Binder variants against a MIP18 family-like protein from Pentapetalae

A leucine on one of the target's helices stands out at this site, with three side chains of the starting binder gathered around it. The target is a MIP18 family-like domain-containing protein from Pentapetalae, possibly a single domain of it, and the binder is a helical miniprotein of 88 residues. All structures and binding effects described here are computed, and none has been measured.

Target sequence: MRWFSHFLNKFLHHLRNIKDPEHPHSLEELRVISEDAIEVEDHCSFVRVTFTPTVNSCGMALVIALCLRMKLMRSLPSRYKVDIRVAPGSHSDEAIVNKQVNDKERVAASQEQPLILDLIDHCLAPSYD

Starting binder: SERRRRAAREVFERAVRQAERVARERGDESALRSLANLRAEFEAQTGGVPDLEEFFARARAVAALFLGEFWFELPPELKDELNRVMRQ

The two are predicted to dock like this:
Amino acid sequence: MRWFSHFLNKFLHHLRNIKDPEHPHSLEELRVISEDAIEVEDHCSFVRVTFTPTVNSCGMALVIALCLRMKLMRSLPSRYKVDIRVAPGSHSDEAIVNKQVNDKERVAASQEQPLILDLIDHCLAPSYD
Amino acid sequence: SERRRRAAREVFERAVRQAERVARERGDESALRSLANLRAEFEAQTGGVPDLEEFFARARAVAALFLGEFWFELPPELKDELNRVMRQ
Repeated sequence: MRWFSHFLNKFLHHLRNIKDPEHPHSLEELRVISEDAIEVEDHCSFVRVTFTPTVNSCGMALVIALCLRMKLMRSLPSRYKVDIRVAPGSHSDEAIVNKQVNDKERVAASQEQPLILDLIDHCLAPSYD
Repeated sequence: SERRRRAAREVFERAVRQAERVARERGDESALRSLANLRAEFEAQTGGVPDLEEFFARARAVAALFLGEFWFELPPELKDELNRVMRQ
């Protein structure tokens, strides 16, 4: 229990300072992410983060999802499998975003697009310590 | 200016048409429906937006969603132009 709680705090710590792409606040401050939306199965080296976009029709949901994935992939041991999900029913593009952010080939392709990287870099910059 | 808005609309439309061409060649009806939805989303997000900065923020968001799904269907020069125009 205590060891798992420390792991969970570490995951949230890595994510909490990611900036929302549309608001002058972090994802945690806007309740886009929260501790109870982070599921860790350390036995299987698996983490799932379910996030809730600030607005239903926000086109930036993909950017948020990519930021979460990239931050976790950089912060966790390479054995970890990362799953990012839009909270069910919280966004009109839920299925498309979930498909794109959990497809390694599509994520790699997104990282080659300057307009996507500009958005990601803007959001991730405050989260580096 | 209205010229920059027009350029963004035109490059996005050209990119969607290219992806539609590929989807038709493959008989990919799901892709065609997604492209129709993205075309409508671009218009909904950017139509009637008077502030240029906000116009481009919204245009970039839809373009990012489009690129994430259809990047592999575009020739390099069209990808480059889309990225260049939308990053204003």

That leucine is the target's L115, contacted by N83, M86 and R87 of binder helix 4. Binder helix 3 and the loop after it cover a neighboring surface that includes the target's G59, M60, R106, A109 and I116. Each step is compared with the baseline, meaning the best design so far.

Step 1 is L65I, and predicted affinity rises. In binder helix 3, the leucine rests against target D93 and I96, with a hydrogen bond from its backbone to Q100. With isoleucine the pose shifts, and the side chain meets target E22, G59 and M60. Binder A64 gains target L115 and L119, while binder A61 leaves G59 and M60 and binder E69 loses its salt bridge to target K99. The benefit may come from this reseating as a whole. L65I joins the baseline.

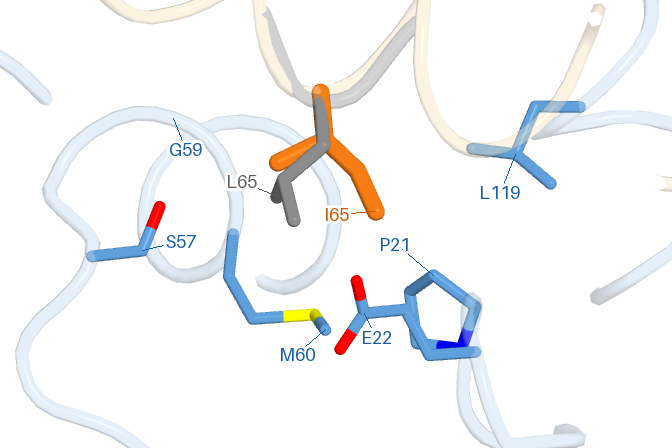
L65I near target E22, G59 and M60, with the old binder laid onto the new pose, the old side chain gray, the new one orange and target residues blue. Here and below, any dashes link polar atoms that lie close in one sampled model; some don't hold up in repeat predictions, and the text doesn't count them.

Step 2, E69P, sends computed binding sharply down. The glutamate, at the end of helix 3, touches target C58 and hydrogen-bonds through its backbone to target R106. The proline variant cannot be placed reliably on the target, perhaps because the ring distorts the backbone that makes this bond.

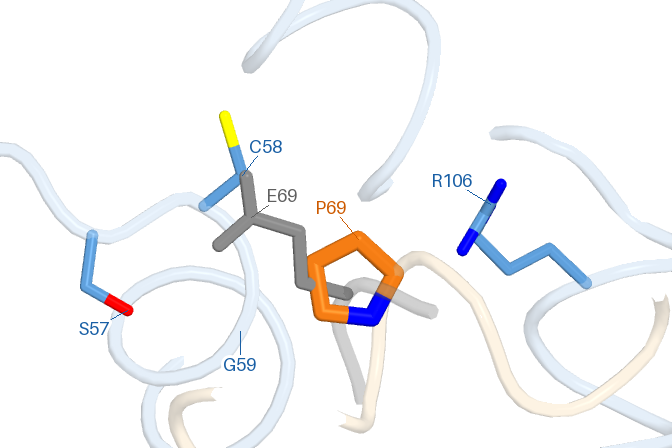
E69P overlaid on the earlier pose, beside target C58, G59 and R106.

Step 3 tries R87N, and predicted binding is much weaker. From helix 4, the arginine lies along target P114 and L115 and forms a salt bridge with D118. Asparagine is short and neutral, probably unable to fill either role, and no dependable pose emerges.

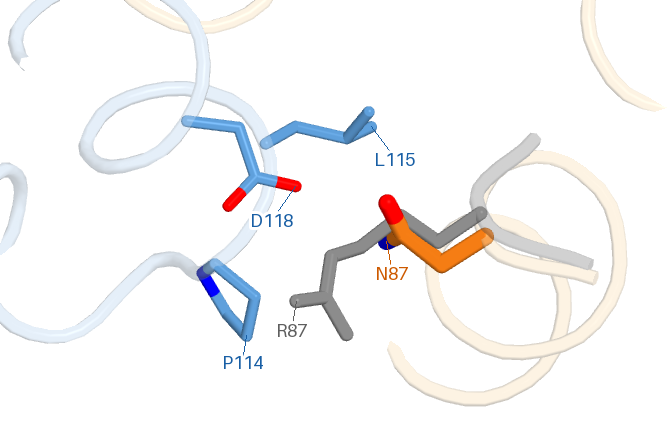
R87N overlaid on the earlier pose, with target P114, L115 and D118.

With R60K in step 4, the predicted effect is strongly negative. Arginine and lysine both contact target L115 from helix 3, and both are positively charged, so the contacts do not explain the loss.

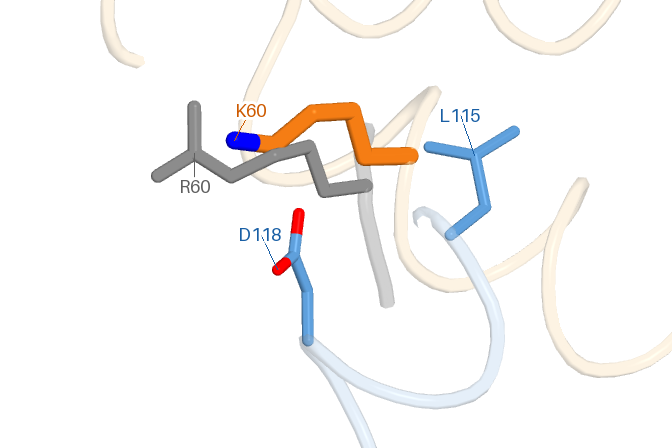
R60K beside target L115 and D118.

Step 5, R87W, is expected to hurt badly. Tryptophan offers ample surface for target P114 and L115, but it cannot replace the arginine's salt bridge to D118, and its rigid rings may fit poorly. The binder's placement becomes uncertain.

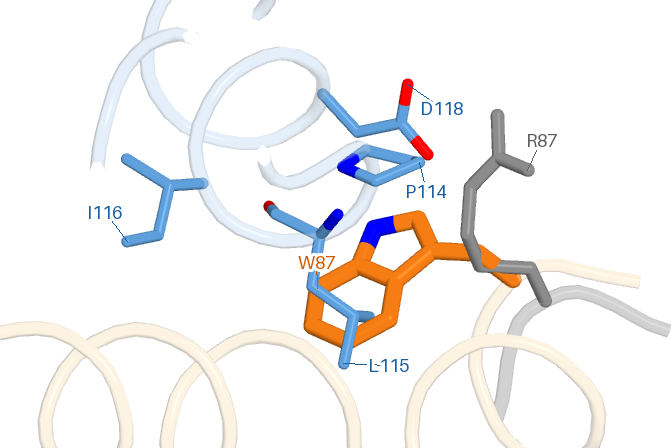
R87W overlaid on the earlier pose, near target P114, L115, I116 and D118.

In step 6, G68K, predicted affinity falls steeply. The glycine in helix 3 makes a backbone hydrogen bond to target R106, whereas the lysine variant has no convincing pose. A long, charged side chain probably cannot be housed among the nearby target residues L62, V63 and I116.

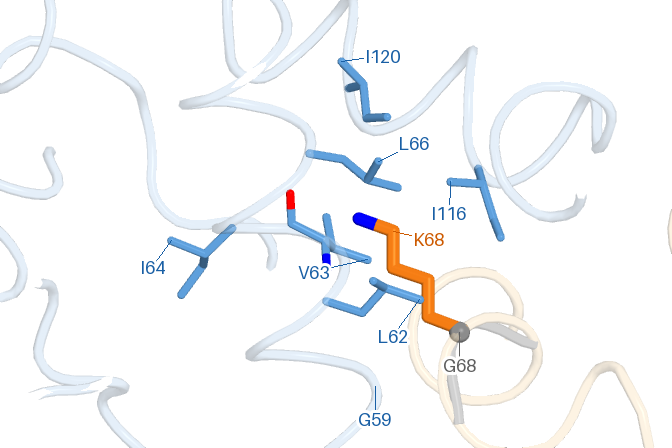
G68K overlaid on the earlier pose, among target G59, L62, V63 and I116.

Step 7 makes A64Y, and computed binding goes far down. This helix 3 alanine nestles against target L115, I116 and L119. Tyrosine leaves the binder without a clear docking position, which suggests too little room for a ring.

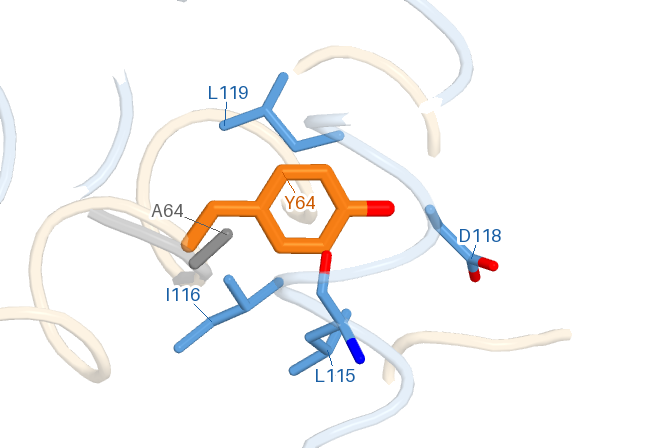
A64Y overlaid on the earlier pose, with target L115, I116 and L119.

For A63P, step 8, predicted binding is far weaker. The alanine only grazes target L115, yet the variant yields no trustworthy pose. The likely cause lies within the binder, since proline lacks the backbone NH needed to keep helix 3 regular.

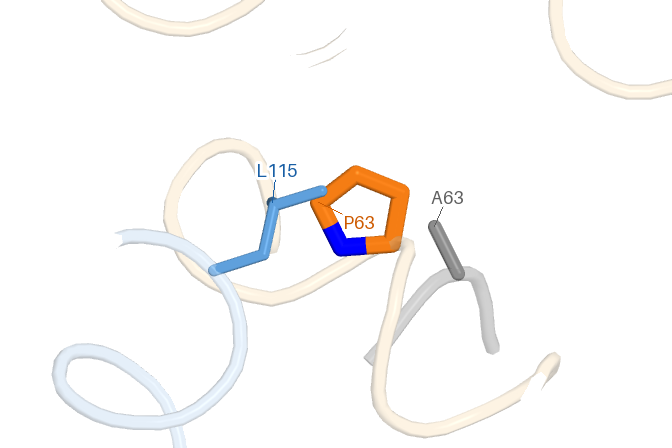
A63P overlaid on the earlier pose, next to target L115.

Step 9 is R87K, and the predicted effect is large and negative. Lysine keeps the charge, but the arginine's arrangement on target P114, L115 and D118 gives way to an uncertain pose. Taken with asparagine and tryptophan, this suggests that the position needs arginine's reach and flat, hydrogen-bonding guanidinium group.

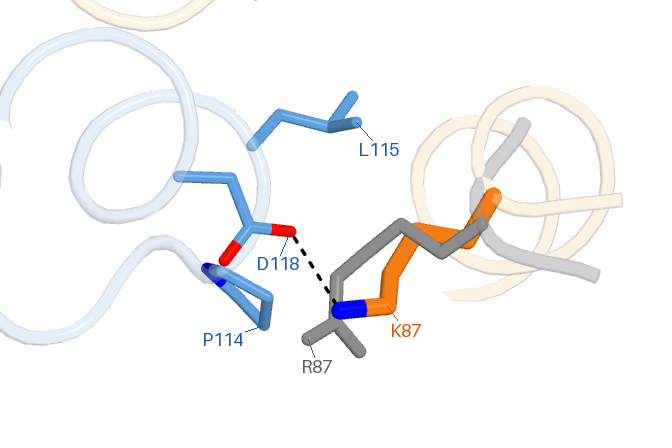
R87K with target P114, L115 and D118.

Step 10 brings A64R, and predicted affinity falls a long way. Arginine puts bulk and charge where alanine meets the hydrophobic target residues L115, I116 and L119, and no reliable complex results. As with tyrosine, crowding is the simplest reading.

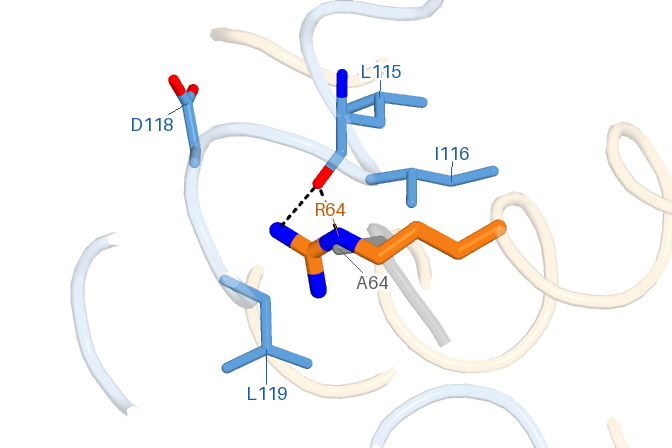
A64R near target L115, I116, D118 and L119.

E41S, in step 11, is expected to hurt severely. The glutamate on helix 2 sits close to target E22, so removing its charge might seem to relieve a repulsion, yet the serine variant cannot be docked with confidence. The contacts offer no reason for this.

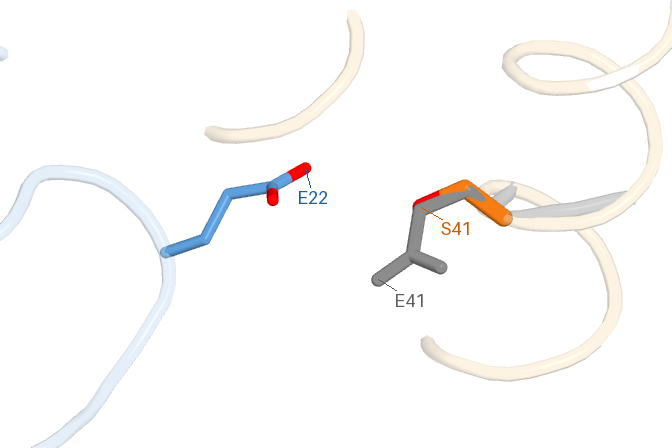
E41S overlaid on the earlier pose, beside target E22.

Step 12 is G68A, and computed binding goes sharply up. The backbone hydrogen bond to target R106 is present before and after, so the cause has to be inferred. Alanine favors a helix more than glycine does, and its methyl group may fill a small space near target L62 and V63 that cannot take lysine. The baseline becomes L65I+G68A.

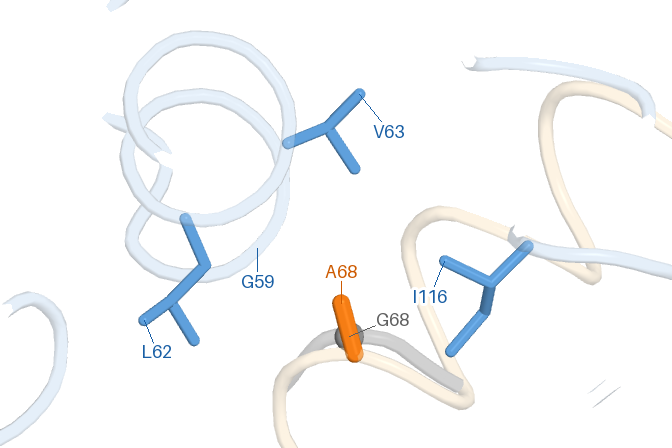
G68A among target G59, L62, V63 and I116.

With E69Y in step 13, predicted binding is much weaker. In this baseline the glutamate touches target C58, hydrogen-bonds to the backbone of G59 and uses its own backbone to bond to R106. Tyrosine trades all of that for contact with target L62. Binder S30, I65 and A68 also lose their links to target D93, E22 and R106, respectively. Together with the proline result, this suggests that glutamate helps hold the end of helix 3 in place.

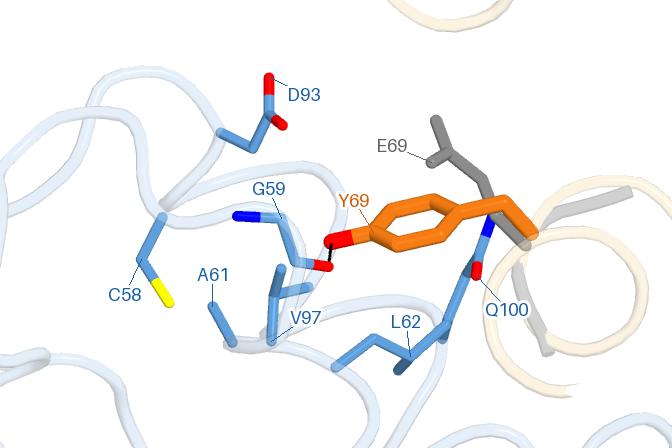
E69Y near target C58, G59, L62 and D93.

Step 14 tries L67F, and predicted affinity falls. The helix 3 leucine lies against target L115 and I116. Phenylalanine keeps both and adds Q113, while binder L82 reaches L115. However, the hydrogen bonds from binder E69 to target R106 and from binder N83 to target Q113 disappear, as does binder F72's contact with target E105. The extra packing seems not to repay these losses.

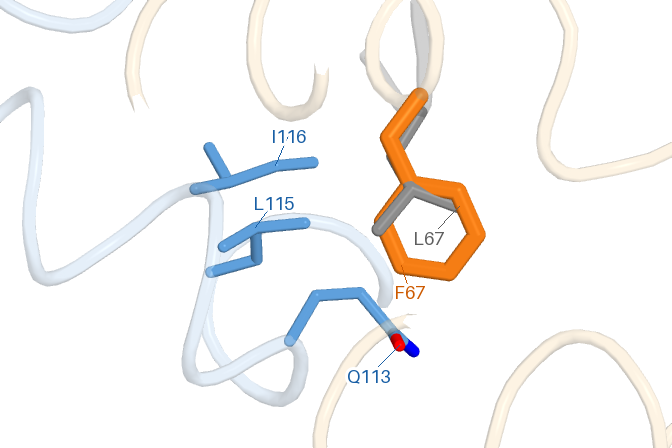
L67F with target Q113, L115 and I116.

Step 15, S34A, leaves computed binding about the same. The serine on helix 2 only brushes target C58, and alanine makes no lasting contact, so little appears to be at stake. The baseline keeps serine.

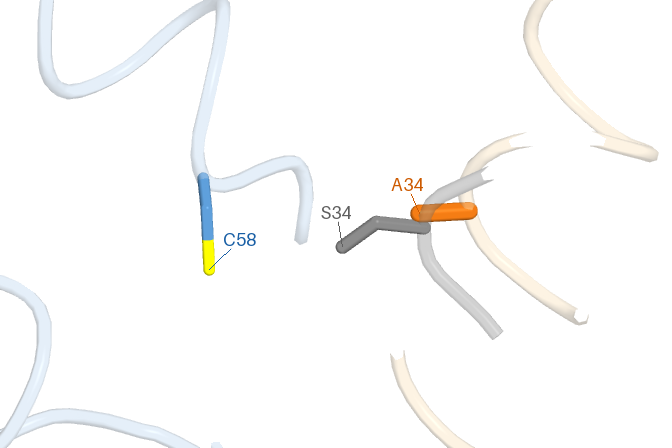
S34A beside target C58.

In step 16, I65N, the predicted effect is heavily negative. Asparagine still meets target G59 and M60 but loses E22. It also puts a polar amide where a hydrocarbon sat, and burying that group without hydrogen-bond partners is probably costly.

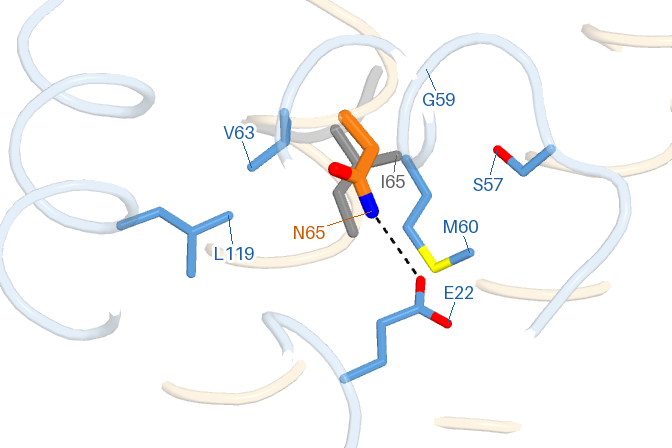
I65N near target E22, G59, M60 and V63.

Step 17, W71V, is expected to help. In the loop after helix 3, valine contacts target A109 and Q113 just as tryptophan does. Binder F72 gains target A109 and binder L82 gains target L115, so the smaller residue may let the loop and helix 4 settle closer. W71V is carried into the baseline.

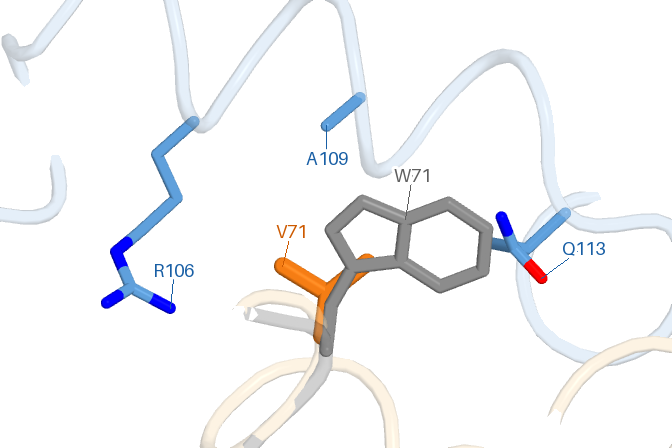
W71V with target R106, A109 and Q113.

Step 18 makes I65V, and predicted affinity is essentially unchanged. Like asparagine, valine keeps target G59 and M60 and loses E22, which points to polarity as asparagine's problem. Isoleucine and valine are both nonpolar and branched at the beta carbon, a shape that may suit this spot better than leucine's. The baseline retains isoleucine.

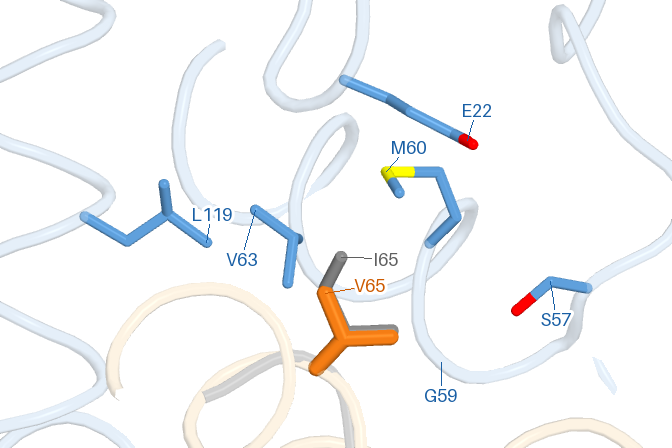
I65V near target E22, G59, M60 and V63.

The best design overall is L65I+G68A+W71V. Its predicted binding is far stronger than that of the start, and its interface is modelled with confidence.

Final binder: SERRRRAAREVFERAVRQAERVARERGDESALRSLANLRAEFEAQTGGVPDLEEFFARARAVAAIFLAEFVFELPPELKDELNRVMRQ

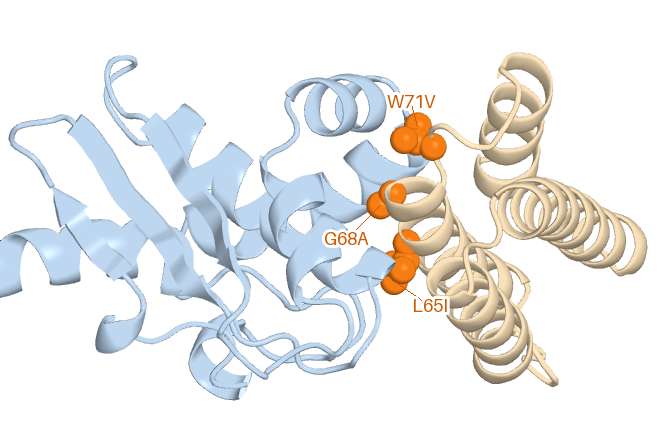
The whole final complex, with the target pale blue, the binder pale orange and the side chains that differ from the start as orange spheres.

The predictions favor a binder that surrounds target L115, here with R60, A64, L82, N83, M86 and R87. They prefer arginine at binder positions 60 and 87, the latter paired with target D118, and lysine substitutes at neither. Binder N83 adds hydrogen bonds to target Q113 and the L115 backbone, although no mutation tests it.

Along binder helix 3, the predictions favor a close, compact fit: alanine at 64 and 68, isoleucine or valine at 65 against target G59 and M60, and leucine over phenylalanine at 67. Glutamate at 69 bonds to target G59, while the backbones of 68 and 69 engage target R106. In the binder's loop, valine is preferred to tryptophan at 71, beside the packing of F72. The changes to avoid, by these predictions, are proline in helix 3, large side chains at 64 or 68, a polar amide at 65, an aromatic ring at 69, and replacing E41 merely because it lies near a like charge.